The surface we followed lies on the small subunit of acetolactate synthase, where a nanobody covered several beta strands, one end of a helix and the loops around them. Every structure and every change in binding here came from a computer model judging predicted interfaces, and none was measured.

Here is the target: MTKHTLSVHLENKAGALVRVAALFSRRGFNIESLAVGPADEPGTSHMSIAVCVDERPLEQIVQQLSKLVNVISVQESSA

And here is the starting nanobody: QVQLQESGGGLVQAGGSLRLSCAASRSVSITSAMNWYRQPPGMQRELVATITAGGRTNYADSVKGRFTISRDRARNTVYLQMNSLKPEDTGVYYCNAAQYPERGTGRYDYWGQGTQVTVSS

In silico complex, binder last:
Amino acid sequence: MTKHTLSVHLENKAGALVRVAALFSRRGFNIESLAVGPADEPGTSHMSIAVCVDERPLEQIVQQLSKLVNVISVQESSA
Amino acid sequence: QVQLQESGGGLVQAGGSLRLSCAASRSVSITSAMNWYRQPPGMQRELVATITAGGRTNYADSVKGRFTISRDRARNTVYLQMNSLKPEDTGVYYCNAAQYPERGTGRYDYWGQGTQVTVSS
């Protein structure tokens, strides 16, 4: 297992944060750390999510996150 | 290495339709906000349409109701359907992928080479 950090850019809408967290809960992935704050573009937020997973589960998480309606983009980042 | 390849441009009469395609790598196509920009002759590049990873779309006022952005996740392709074309829509159309990989570093942009659209009166 390796620590990976995901950068999620999302809309500031009701339920957006909860839907991200629920995805991890449904899949049984533990969030090692979470930081959320406003992004540069008005009405948007940036979320940094650290998880310890192997590469294949990471790809699955990224694909699932990218389908959430409020998600603008998802990238792996350097912490 | 991110590659964006536009196609589908050409010459069309006013009132006509064109569909532009942007082929992208799988990871870029599904994880990025994908945009179409255009550069009219002698003018600055302007945003035309965007589609977020989650499927939310937005359009410039000048094209609302006439243009539709869409994504085929299986084919890693983003489309711009352009209907009711006007001479004012003439320009080079660019595919763009916008990514936000690091907090505080802002937006990273990847660009295609562009495809010419010419709308004759």

Numbering runs sequentially along each chain, with no antibody scheme. At the start, the binder's CDR1 and CDR2 loops made backbone hydrogen bonds to the target at S66 and along the stretch from V71 to Q75, while CDR3 reached across to the target's H9, E41 and H46. Each edit was made in the binder, on the running best.

## E102->F

We began in CDR3 with E102->F, replacing a glutamate that hydrogen-bonded to the target's S78. The predicted interaction between the target and this variant suffered. The phenylalanine only grazed the target's S7 and H46, and the binder's P101 lost its backbone hydrogen bond to S7. The ring apparently found too little to make up for the lost polar contacts, so the starting design stayed.

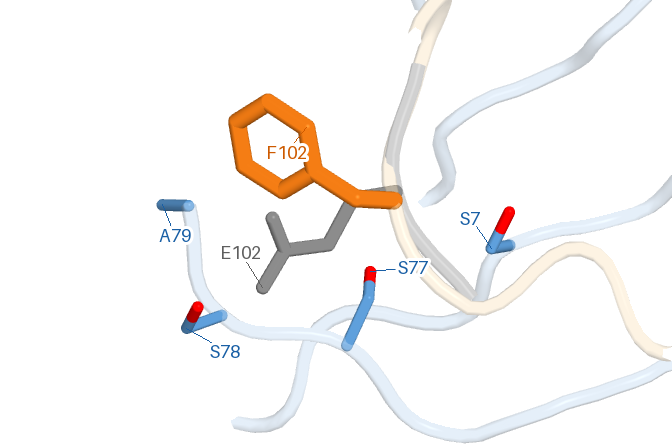
E102->F is shown with the old side chain in gray, the new one in orange, and the target's S7, S77, S78 and A79 in blue. In every panel, a dashed line is a polar contact in that particular model; some don't hold up in repeat predictions, and the text doesn't count them.

## Y100->W

Y100->W enlarged a tyrosine that lay against the target's H9, hydrogen-bonded to E41 and made a backbone hydrogen bond with Q75. The variant's predicted affinity, set against the running best, came out ahead. Tryptophan kept H9 and the bond to Q75, spread over the target's E41, I72 and S73, and added a backbone hydrogen bond with H46. The broader ring probably covered this face of the sheet more fully. This mutant became the running best.

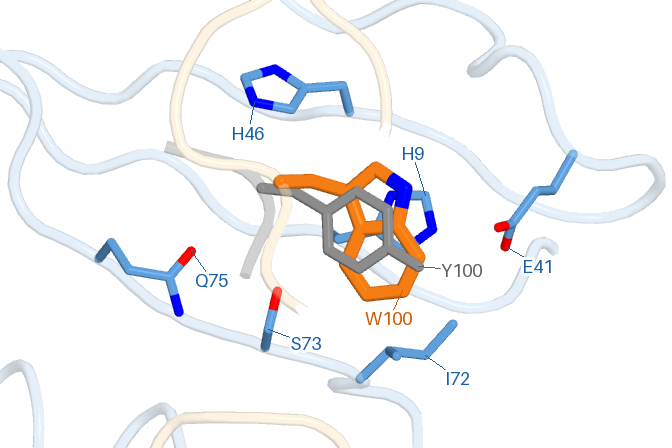
Y100->W is shown among the target's H9, E41, H46, I72, S73 and Q75.

## P101->V

Next door, P101->V changed a proline whose backbone bonded to the target's S7. For this mutant, computed target binding was diminished. Valine retained that bond and leaned on the target's Q75, but the binder's W100 lost its backbone hydrogen bonds with H46 and Q75. Proline restricts the backbone, and it may have held the loop in a shape that suited its neighbor.

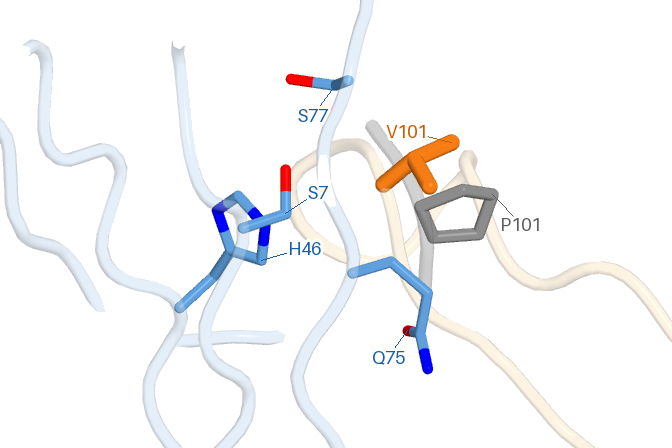
P101->V appears with the target's S7, H46, Q75 and S77.

## A33->G

In CDR1, A33->G removed the methyl group from an alanine that paired, backbone to backbone, with the target's I72. The modelled interaction suffered badly. The variant could not be placed reliably on the target, leaving no new contacts to read. Glycine can make the same hydrogen bond, so the cost may have come from added flexibility or poorer packing within the binder.

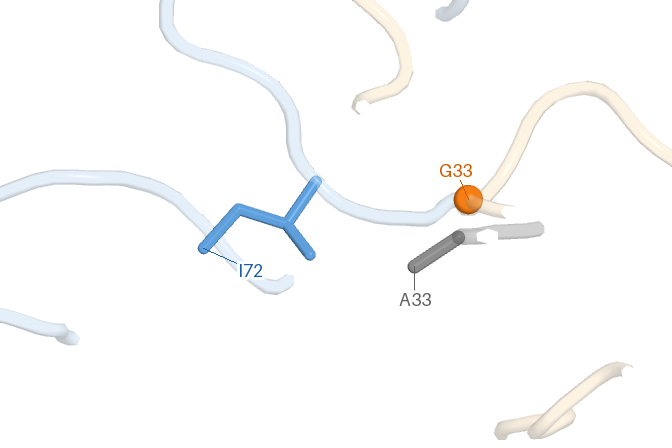
A33->G is laid onto the earlier design's pose, beside the target's I72.

## R56->M

In CDR2, R56->M replaced an arginine that rested against the target's E11 and formed a salt bridge with it. Predicted affinity came out behind that of the running best. Methionine settled against the target's V69 instead. It is long and flexible like arginine but has no charge, and the hydrophobic contact seemingly did not repay the loss of the salt bridge.

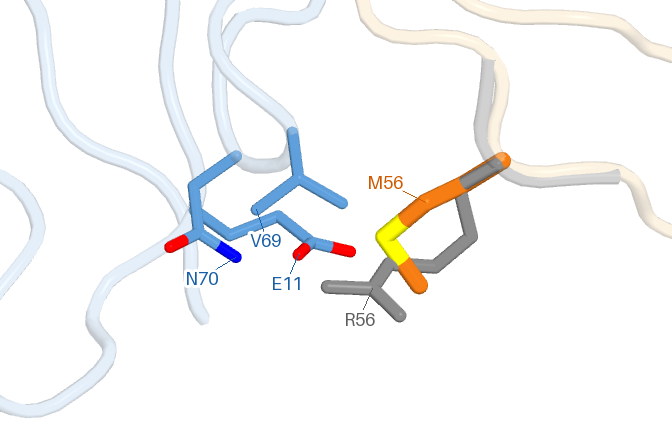
R56->M is drawn with the target's E11, V69 and N70.

## Q99->G

Q99->G stripped away a CDR3 side chain that lay against the target's Q75. In this mutant, expected binding was greatly diminished, and no dependable arrangement of the complex emerged. Glycine plausibly both gave up the contact and loosened the backbone leading into the binder's W100.

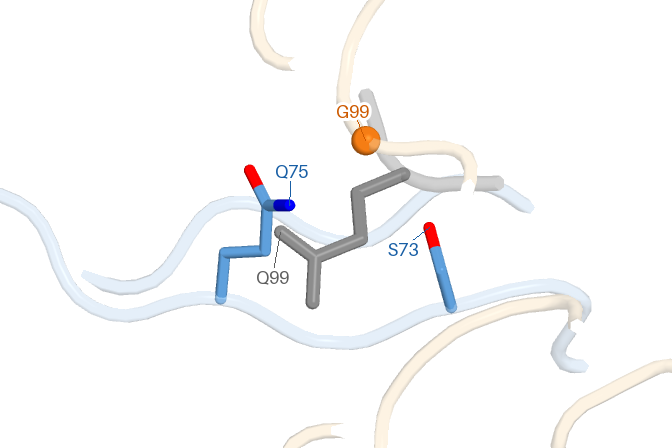
Q99->G is seen near the target's S73 and Q75.

## W100->G

W100->G removed the ring that covered the target's H9, E41, I72 and S73, at a position with backbone hydrogen bonds to H46 and Q75. The predicted interaction suffered heavily. Glycine made only backbone hydrogen bonds, to the target's S73 and Q75. Elsewhere in the binder, T31 lost its bond to Q75, P101 its bond to S7, and R103 its contact with H46. This suggested that the large ring both buried surface and steadied the surrounding interface.

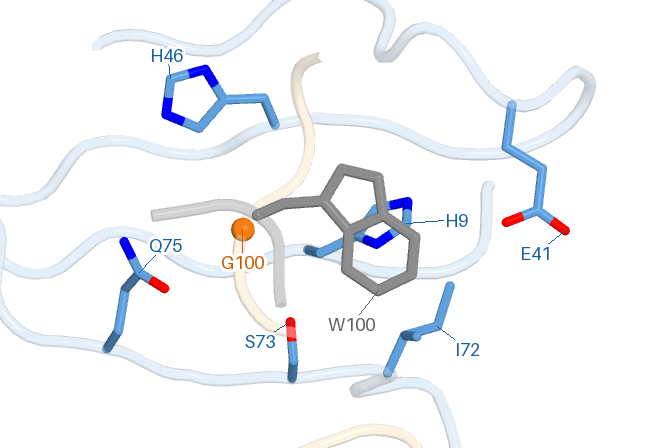
W100->G is shown with the target's H9, E41, H46, I72, S73 and Q75.

## G54->N

G54->N added a side chain to a CDR2 glycine whose backbone bonded to the backbone of the target's S66 and V71. Set against the running best, computed affinity came out far behind. The model found no convincing way to seat this variant. A likely explanation is that the close approach left little room for a side chain, or required backbone angles that glycine adopts most easily.

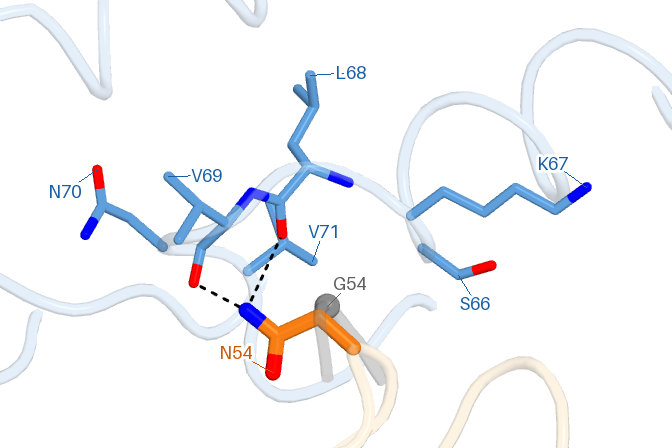
G54->N appears beside the target's S66, K67, L68, V69, N70 and V71.

## A98->Q

At the base of CDR3, A98->Q lengthened an alanine that only brushed the target's S73. This mutant's predicted binding was sharply diminished. Glutamine also did no more than brush S73, while the binder's I30 gained contact with the target's Q63 and the binder's R107 gained a salt bridge to E41. These contacts did not explain the loss, though crowding inside the binder was one possibility.

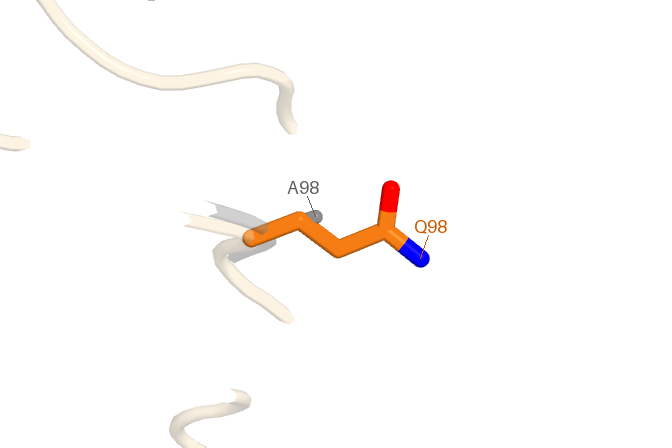
A98->Q is shown with no target residue near enough to draw.

## S32->A

S32->A took the hydroxyl from a CDR1 serine in light contact with the target's I72, S73 and Q75. The modelled interaction was essentially unaffected. Alanine still skimmed I72 and S73, although the binder's T31 and W100 lost their backbone hydrogen bonds with Q75. The hydroxyl seemed to matter little overall. The edit was not kept, and the running best still carried Y100->W alone.

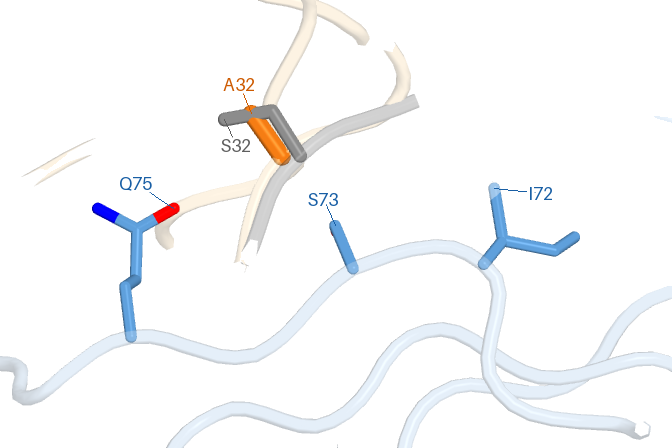
S32->A is drawn with the target's I72, S73 and Q75.

## R56->I

R56->I put a branched hydrophobic residue in place of the arginine paired with the target's E11. The variant's expected affinity came out far behind the running best. Isoleucine touched the target's V69, as methionine had, and the binder's I30 picked up Q63. The missing salt bridge was again the likely cost. The contacts did not show why isoleucine fared worse, but its branching may have fitted the loop less well.

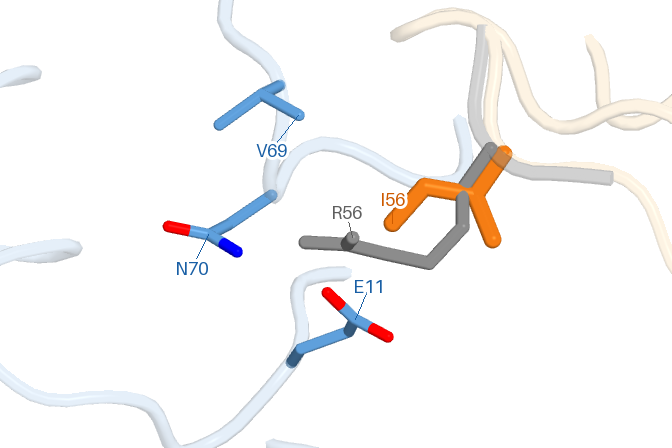
R56->I is seen with the target's E11, V69 and N70.

## Q99->L

Q99->L exchanged the glutamine lying against the target's Q75 for a nonpolar residue of similar size. For this mutant, modelled target binding was diminished. Leucine still lay against Q75, so the contacts alone gave no explanation. Taken with the larger loss for glycine, the result suggested that bulk helped here and that a polar amide suited this polar neighbor better.

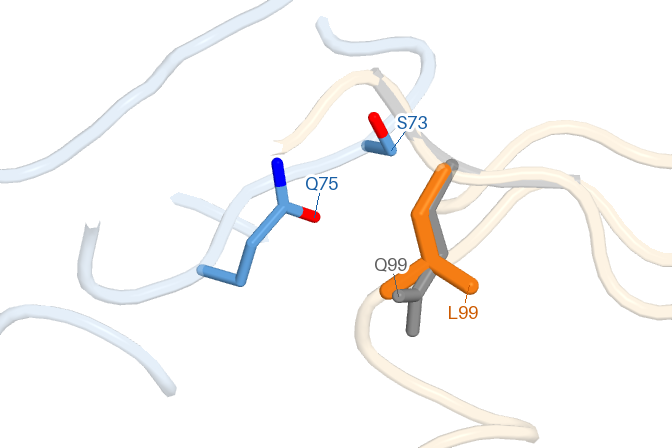
Q99->L appears next to the target's S73 and Q75.

## G54->Y

G54->Y placed an aromatic ring on the glycine that met the backbone of the target's S66 and V71. The computed interaction suffered severely, and no trustworthy bound structure was obtained. A modest polar side chain and a large aromatic one had now fared alike, which pointed to a need for glycine's small size or backbone freedom.

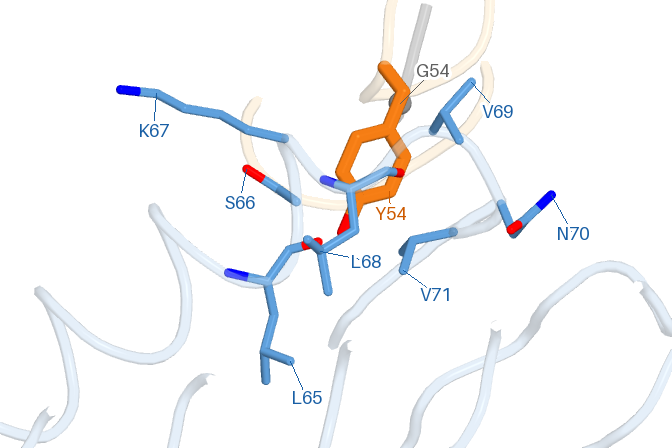
G54->Y is laid onto the earlier design's pose, alongside the target's residues L65 through V71.

## R56->Y

R56->Y offered a ring and a hydroxyl where arginine had formed its salt bridge with the target's E11. Predicted affinity fell far behind that of the running best. Tyrosine held no consistent contact with the target, although the binder's I30 gained Q63 and its T31 gained a hydrogen bond to the backbone of V74. Every uncharged replacement had lost E11, so the positive charge was probably what counted.

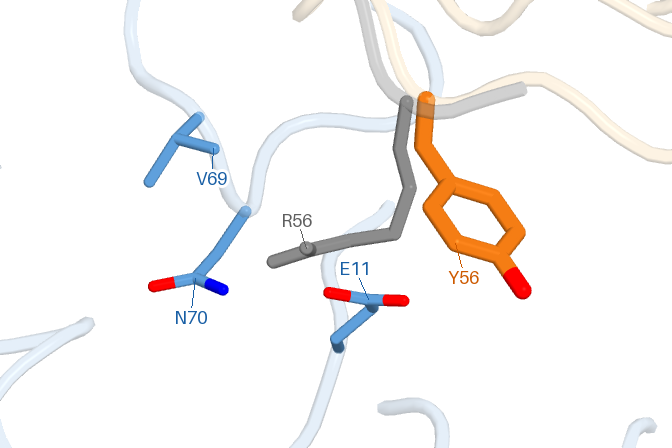
R56->Y is shown near the target's E11, V69 and N70.

## T52->N

T52->N swapped a CDR2 threonine that sat against the target's I72 for a more polar residue. This mutant's expected binding was greatly diminished, and its position on the target was too uncertain to interpret. Asparagine lacks threonine's methyl group and beta branch, and its amide was presumably a poor partner for the hydrocarbon side chain of I72.

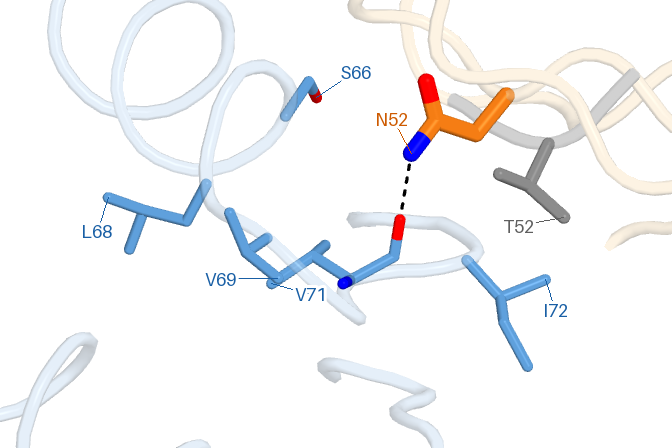
T52->N is drawn with the target's S66, L68, V69, V71 and I72.

## T52->I

T52->I replaced the same threonine, against the target's I72, with a larger nonpolar residue. The predicted interaction benefited. Isoleucine kept I72 and also reached the target's E11, while the binder's A53 gained a backbone-to-backbone hydrogen bond with V71. Keeping the beta branch while adding hydrocarbon probably filled the space better and seated CDR2 more snugly. This mutant, which also carried Y100->W, became the running best.

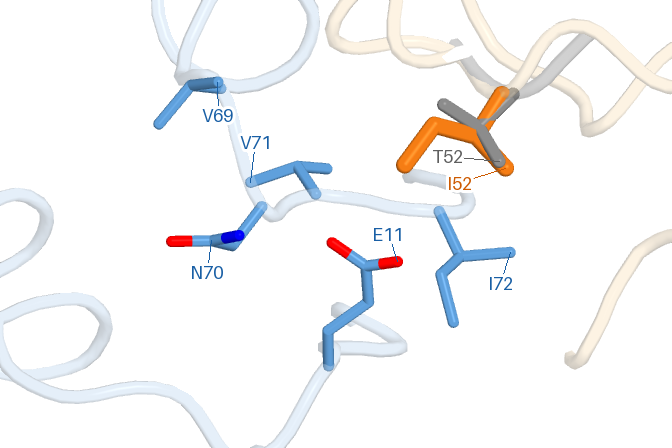
T52->I appears with the target's E11, V69, N70, V71 and I72.

## T31->S

In CDR1, T31->S trimmed a methyl group from a threonine with backbone hydrogen bonds to the target's V74 and Q75. Computed affinity, set against the running best, came out about even. Serine kept those bonds, nestled against V74 and added a hydrogen bond to its backbone, while the binder's R26 gained a salt bridge with the target's E59. The extra contacts brought no clear gain, perhaps because this position worked mainly through its backbone. The edit was not carried forward.

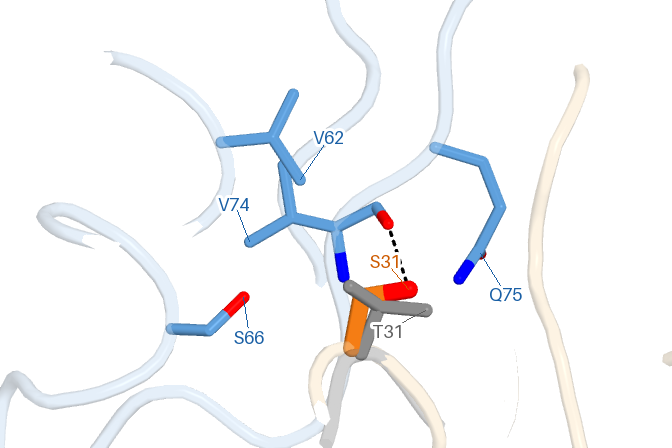
T31->S is shown with the target's V62, S66, V74 and Q75.

## The overall best

The best design carried Y100->W and T52->I. It was predicted to bind better than the start, and its interface was modelled with confidence.

Here is its sequence: QVQLQESGGGLVQAGGSLRLSCAASRSVSITSAMNWYRQPPGMQRELVATIIAGGRTNYADSVKGRFTISRDRARNTVYLQMNSLKPEDTGVYYCNAAQWPERGTGRYDYWGQGTQVTVSS

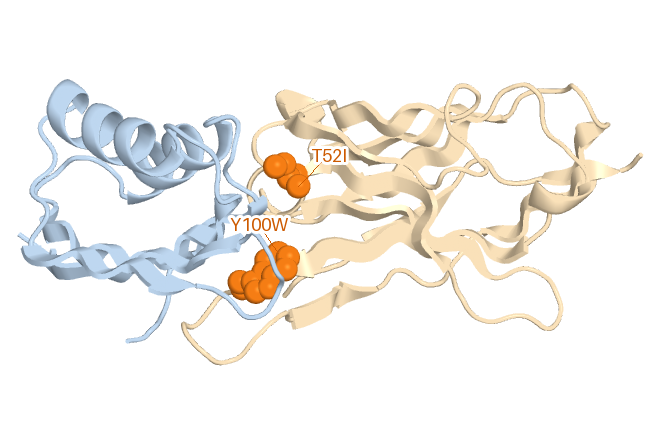
The whole final complex is shown with the target in pale blue, the binder in pale orange and the side chains that differ from the start as orange spheres.

So what did this target want from a binder? In CDR3, the predictions favored a broad aromatic side chain at position 100, with tryptophan spanning the target's H9, E41, I72 and S73, flanked by a polar glutamine at 99 and a rigid proline at 101. Glutamate at 102 suited the polar loop around the target's S78 better than phenylalanine did. In CDR2, they favored a branched hydrophobic residue at 52 against the target's I72, and a positively charged arginine at 56 facing E11.

They also favored preserving the backbone pairing of binder positions 31, 33, 53 and 54 with the target's S66, V71, I72 and V74, with alanine at 33 and glycine at 54. Small trims at 31 and 32 were tolerated. The changes to avoid, on these predictions, were glycine at 33, 99 or 100, a side chain at 54, asparagine at 52, a long residue such as glutamine at 98, and loss of the charge at 56.